The target was the CRISPR-associated endoribonuclease Cas2 from Ectothiorhodospiraceae.

Target sequence: MGERAIDHLVCYDIRKPARLRRVHRLMKEWGVPLQYSVFYCRLVPSARHQLAEALRREIDERVDDVRIYALQPQGEGTYQGPAPLPPGLVLPGLSLRPQFPEAD

Starting minibinder sequence: NLDPSKVKVEVLLDEDDPNVAGARVYRWDDDDERWVLVASVRYEADEDYEIYFVLGLLVRDDDGELYALVIFNPKKKGSDDYENYRPDTVLLEL

Predicted structure:
Amino acid sequence: MGERAIDHLVCYDIRKPARLRRVHRLMKEWGVPLQYSVFYCRLVPSARHQLAEALRREIDERVDDVRIYALQPQGEGTYQGPAPLPPGLVLPGLSLRPQFPEAD
Amino acid sequence: NLDPSKVKVEVLLDEDDPNVAGARVYRWDDDDERWVLVASVRYEADEDYEIYFVLGLLVRDDDGELYALVIFNPKKKGSDDYENYRPDTVLLEL
């Protein structure tokens, strides 16, 4: 019985341009960019640990910020914009035709 | 420990001002059986920018706390190069 994969978002704010470029290059090996500093990654727990350690080695924890979030598909998130998400990317919990309460 | 199925994230692009966007977060109120607005944000980029897309998702941090993560992706008007944008992410407490 293997580990279960969980979808994650990795978000970062790196102060130094050289570190930012190295972190971005690293993240391209692990996931799909939604934007320059936000990546979608499908990770089993052991891979998540390895990614966190790899990021820790690249950043300066005193000034850089890195957050790894687990996606929660049971809720309803939304997307609005003219460009579609990258081809082949499926984000759990994303509604294309959401229904929300009427505005008061 | 909130149930994610009882939370919705609505993202909005402003109809008149392309540099303005926002998000609203609703929770289901079991007692009143309705969706209640619990958080919102308004985002305004510089006038030379337009909001290319807005994405809202439910996420948990390492401590298991539930948040609405909203990603605003401003793009300088006329540019096709996402690497020159200054993306902004907002974490909304529920």

The structures and binding effects here were all computed, and experiments might show otherwise.

The short version for the first binder mutant, V7K+L66H: likely worse binding. K7 kept the backbone hydrogen bond to target E76, but H66 only grazed target Q72, against which the leucine had rested, and binder R60 lost its hydrogen bond to that glutamine. Looser packing there may have been the cost, though neither mutation was tried alone. The starting design remained the reference, the best design so far.

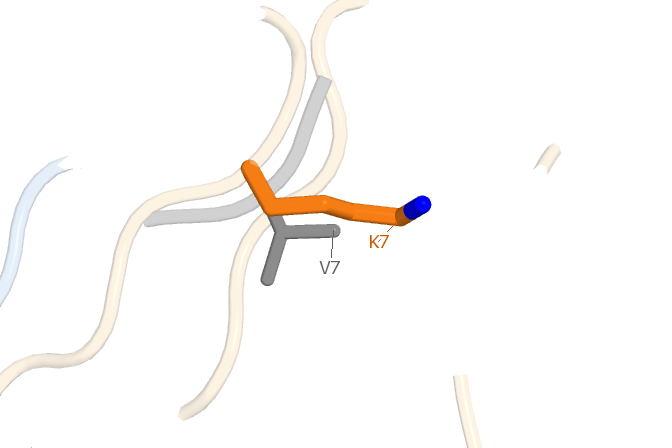
Binder mutation V7K, with the old side chain gray and the new one orange; target residues, blue in other close-ups, are too distant to appear. Throughout, dashed lines are the polar contacts of just the one model drawn; a bond that most other predictions lack is treated as absent in the text.

The predicted affinity of E10S+G56I, set against the reference, came out about even. The short serine gave up the glutamate's contact with target F100, while I56, in the binder's fourth strand, kept the backbone bond to target T78. The binder shifted, trading contacts near its N-terminus for others, and neither mutation was kept.

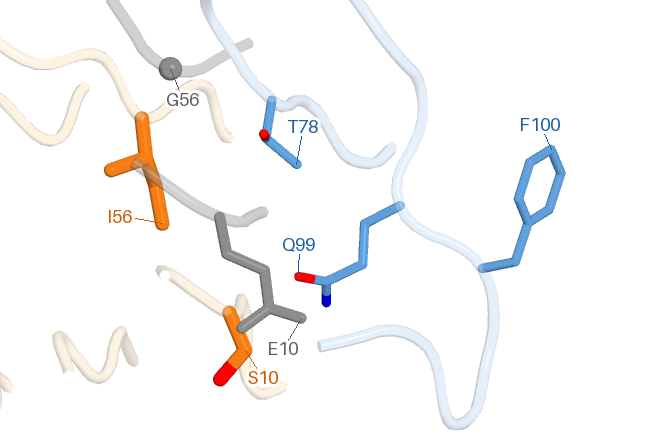
G56I and E10S with target T78, Q99 and F100.

W35Y+F53T left modelled binding essentially unchanged and was set aside. Y35 no longer reached target P101, and T53 merely brushed target Y79, where the phenylalanine had packed. Neither aromatic contact seemed essential in this pose.

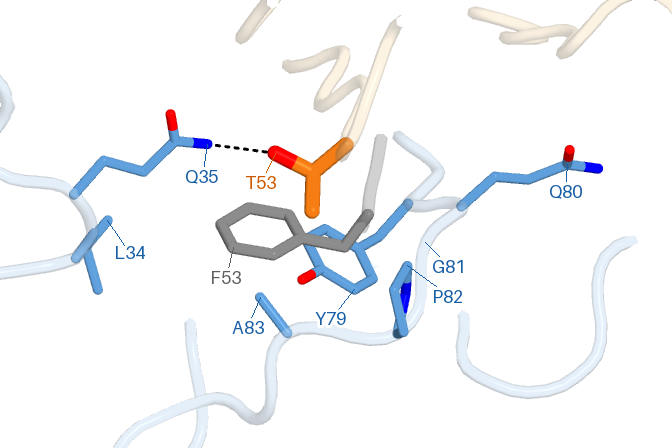
F53T with target L34, Q35 and Y79 through A83.

With G56I+L91M, recognition of the target was expected to continue largely unaltered. Methionine took over the leucine's contact with target Y69, and I56 again kept its backbone bond in a shifted pose. Both hydrophobic replacements appeared tolerated, but the reference stood.

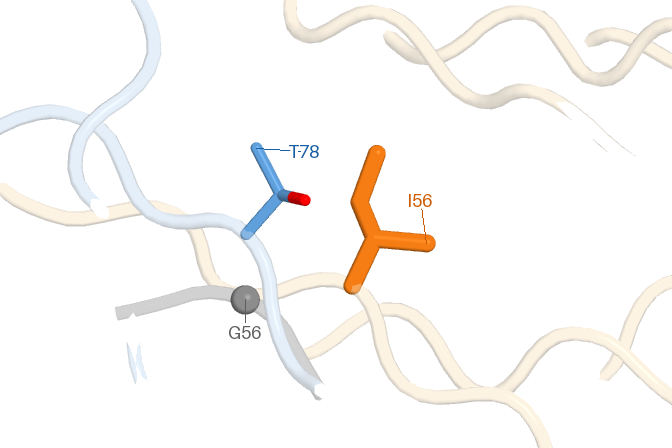
G56I beside target T78.

Introduced into a binder loop, E83R+Y85P gave an improved predicted affinity and became the reference. R83 lay against target Y36 as the glutamate had, and position 85 made no lasting contact before or after. Elsewhere, a hydrogen bond from binder D88 replaced binder P87's packing on target Q35, and binder L69 met target L9. Proline's rigidity or the reversed charge may have reshaped the loop.

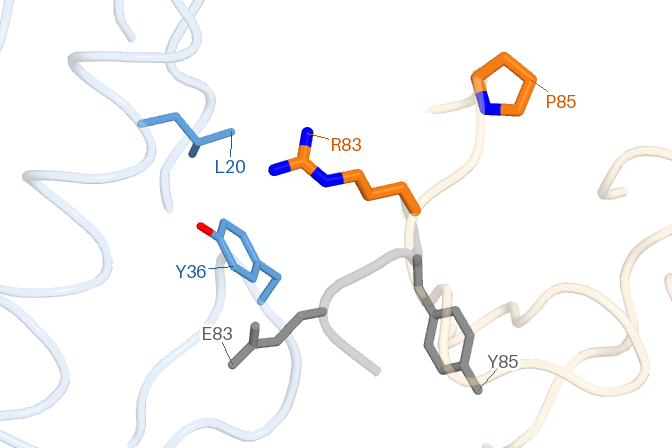
E83R+Y85P with target L20 and Y36, the old binder overlaid on the new pose.

Introducing L69K into the binder's fifth strand sharply lowered its predicted affinity, and the mutation was dropped. The leucine had touched target L9, whereas the mutant could not be placed reliably on the target at all. Burying a charge against this hydrophobic surface was probably too costly.

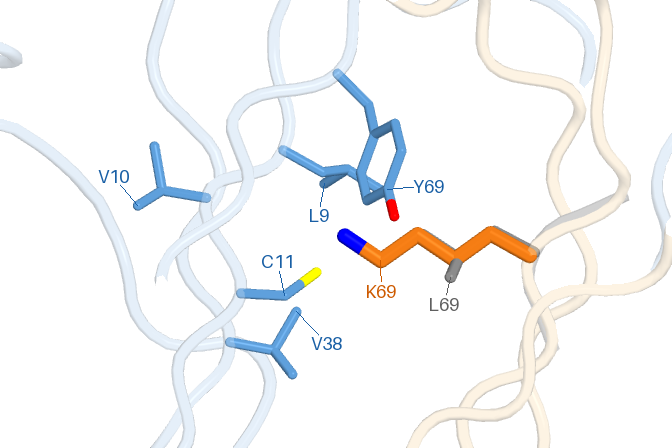
L69K overlaid on the earlier pose, with target L9, V10, C11, V38 and Y69.

For L12F+N84K, the short version was likely better binding, and both mutations were carried forward. Their own contacts did not explain it: position 12 still only skimmed target Q80, and position 84 still had no steady partner. The binder did move, bringing its Y52 into a hydrogen bond with target Q35 and its F53 against target Q35 and P84.

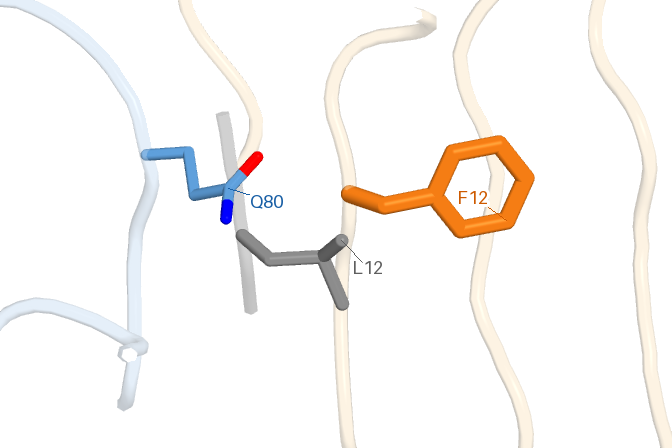
L12F beside target Q80.

The computed affinity of G56R came out far behind that of the reference, which was retained. Arginine preserved the backbone bond to target T78 and added hydrogen bonds and packing with target T78 and Q99, but binder V11 came away from target T78 and Y79. Since isoleucine had been tolerated here earlier, arginine's length or charge was a likelier problem than the loss of glycine.

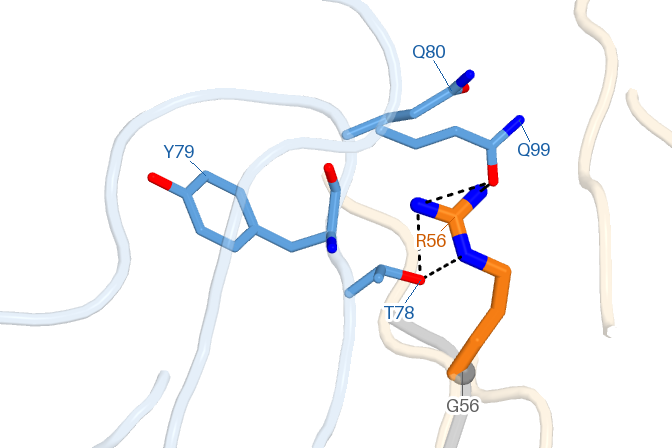
G56R with target T78, Y79, Q80 and Q99.

L57F strengthened predicted binding and became the reference. Leucine had reached target L9 and L71; the larger ring also reached target L34, L91 and L94, apparently filling a hydrophobic pocket more completely. The pairing between binder and target strands slid as well. Binder G56 now bonded to target E76 instead of T78, and the binder's first strand gained backbone hydrogen bonds from V7 and V9 to target Q74 and from V11 to target E76.

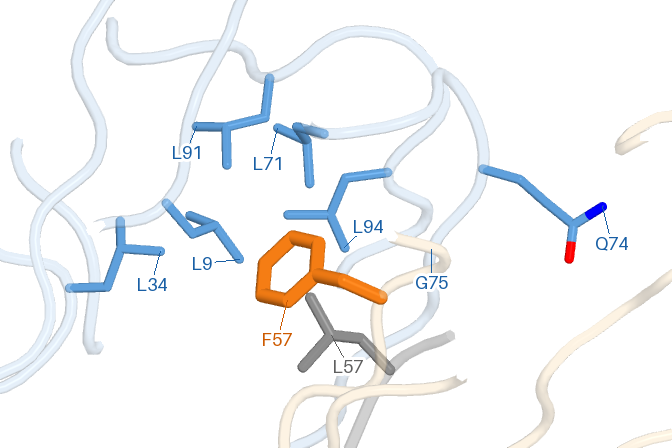
L57F among target L9, L34, L71, L91 and L94.

With D62L+K84I, recognition was predicted to deteriorate severely, so the pair was discarded. L62 still touched target R48 but could not replace the aspartate's salt bridge, while position 84 stayed at the fringe, near target Y36. The pose shifted and the new first-strand bonds disappeared. Losing the charge pair was the more plausible cause, though it was not isolated.

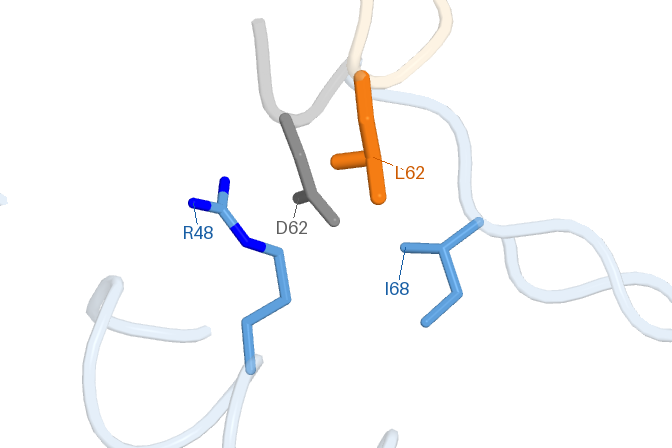
D62L with target R48 and I68.

Placed in the binder's first strand, L13R compromised modelled affinity and was not kept. Arginine retained the leucine's contacts with target T78, Y79, Q80 and Q99 and hydrogen-bonded to both glutamines, but binder I51 lost its backbone bond to target Q80. The added polar bonds perhaps failed to repay that loss and the cost of partly burying a charge.

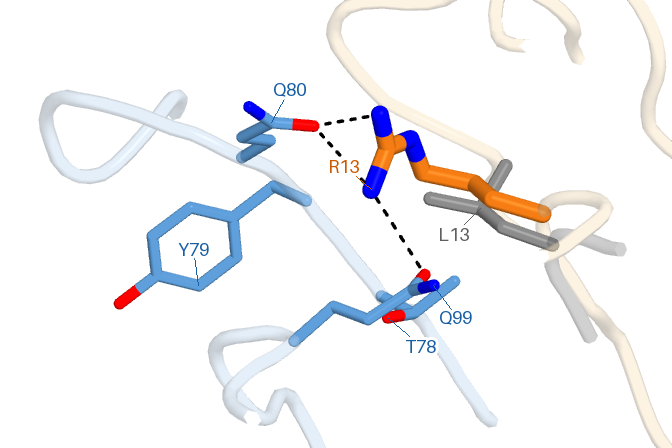
L13R with target T78, Y79, Q80 and Q99.

Introducing F53E+F57L greatly lowered the expected affinity, leaving the reference in place. E53 hydrogen-bonded to target Y79 but lost the ring's contact with target P84. L57 no longer reached target L9 or L34, and the binder's N-terminal segment returned to contacts seen in the starting design. Undoing L57F probably accounted for part of the drop, and a charge at position 53 may have deepened it.

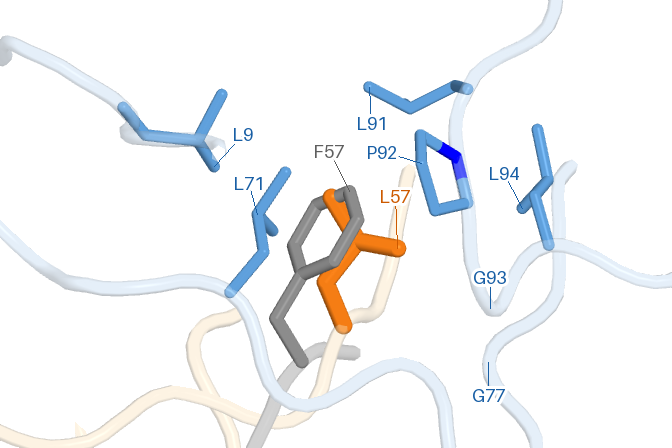
F57L with target L9, L71, L91 and L94.

In short, L13R+I51P meant likely worse binding, and it was passed over. R13 hydrogen-bonded to target Q80 but gave up the leucine's packing and lay against target F100. P51 also met target F100, without the isoleucine's backbone bond to target Q80; proline has no amide hydrogen to donate. L13R had already been unfavorable alone, so the proline's share was unclear.

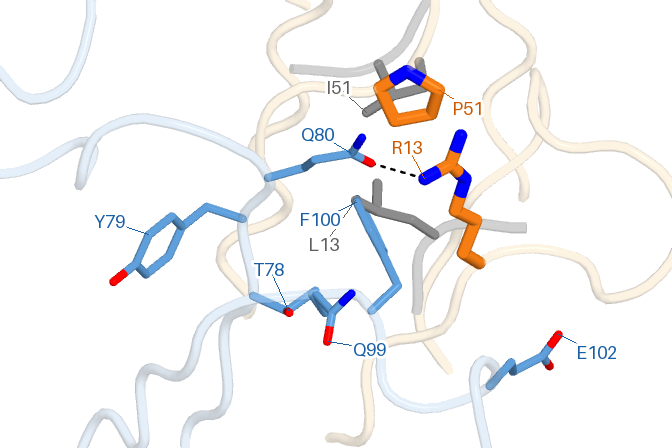
L13R+I51P with target T78, Y79, Q80, Q99 and F100.

Set against the reference, F12V+Y52F came out behind in predicted affinity and was not adopted. Position 12 remained marginal to the interface. F52 kept the backbone pairing with target Q80, but lost the tyrosine's hydrogen bond to the backbone of target P82 and its packing against target Q80, P82 and P84. This suggested that the hydroxyl had held the ring against that loop.

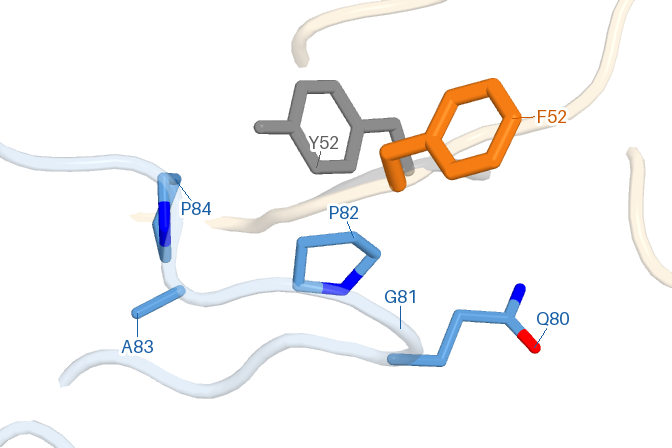
Y52F with target Q80 through P84.

V11Y+L69Y greatly weakened computed binding and was rejected. Binder position 11 left target E76 and G77 for Q99, and binder position 69 left target Y69 for L9 and C11. The first-strand bonds to target Q74 also went. Either tyrosine may have been too bulky for the close fit that the aliphatic residues allowed.

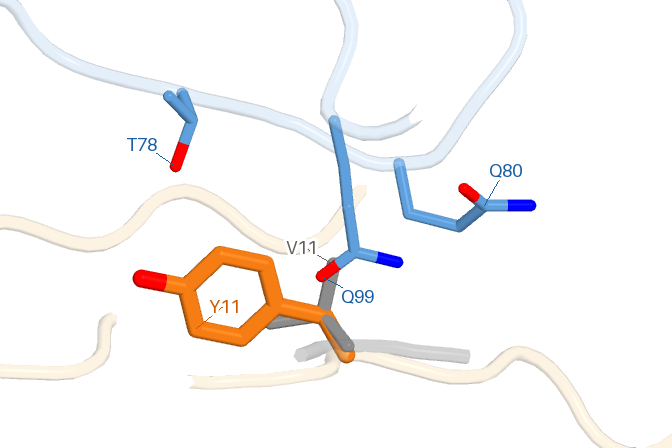
V11Y with target T78, Q80 and Q99, the old binder overlaid on the new pose.

With L58E+D61R, recognition was expected to deteriorate, and the reference was unchanged. E58 still touched target Q72 but lost the leucine's backbone pairing with target Q72 and Q74, and R61 scarcely met target Y69, where the aspartate had packed. The binder shifted and its first strand let go of target Q74 and E76. Either mutation could have unsettled the strand pairing.

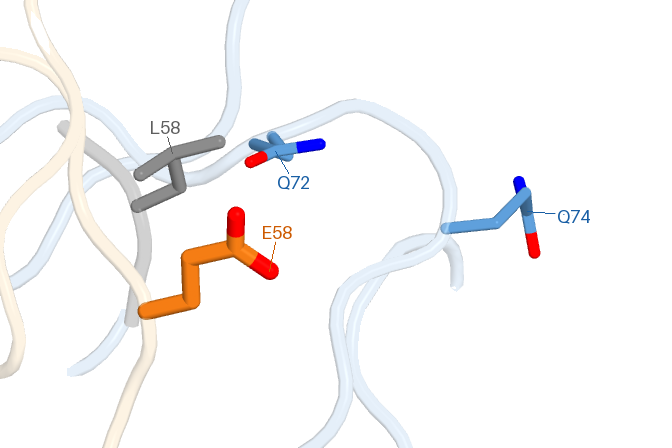
L58E with target Q72 and Q74.

The best design overall carried L12F+L57F+E83R+N84K+Y85P and was predicted to bind far better than the starting design, through a confidently modelled interface.

Final sequence: NLDPSKVKVEVFLDEDDPNVAGARVYRWDDDDERWVLVASVRYEADEDYEIYFVLGFLVRDDDGELYALVIFNPKKKGSDDYRKPRPDTVLLEL

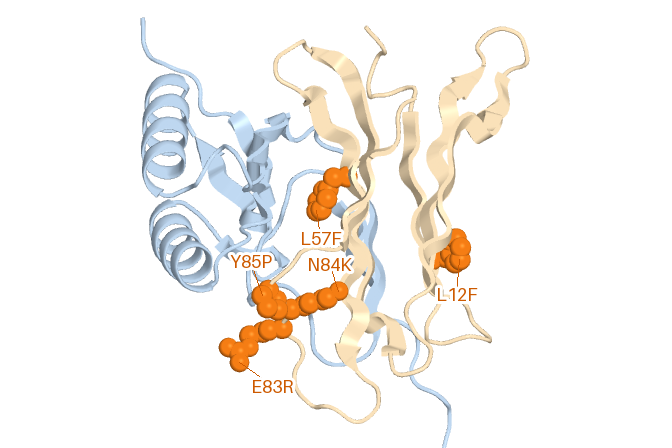
The final complex, with the target pale blue, the binder pale orange and side chains that differ from the start as orange spheres.

The predictions favored a binder whose fourth strand paired along target A70 to Q80 through the backbones of Y52, V54, G56, L58 and R60, supported by first-strand bonds to target Q74 and E76. The clearest side-chain preferences were phenylalanine at binder position 57, for the hydrophobic pocket around target L71, and leucine over a positive residue at binder positions 13 and 69. Paired mutations suggested, less firmly, keeping binder Y52 and F53 against the target's Y79 to P84 stretch, an aspartate at 62 opposite target R48, a compact valine at 11, and leucines at 58 and 66 beside target Q72. E83R+Y85P and L12F+N84K were favored as pairs, with no single mutation credited. The predictions disfavored charges on hydrophobic patches, arginine at binder position 56, and extra hydrogen bonds gained at the expense of existing packing or backbone bonds.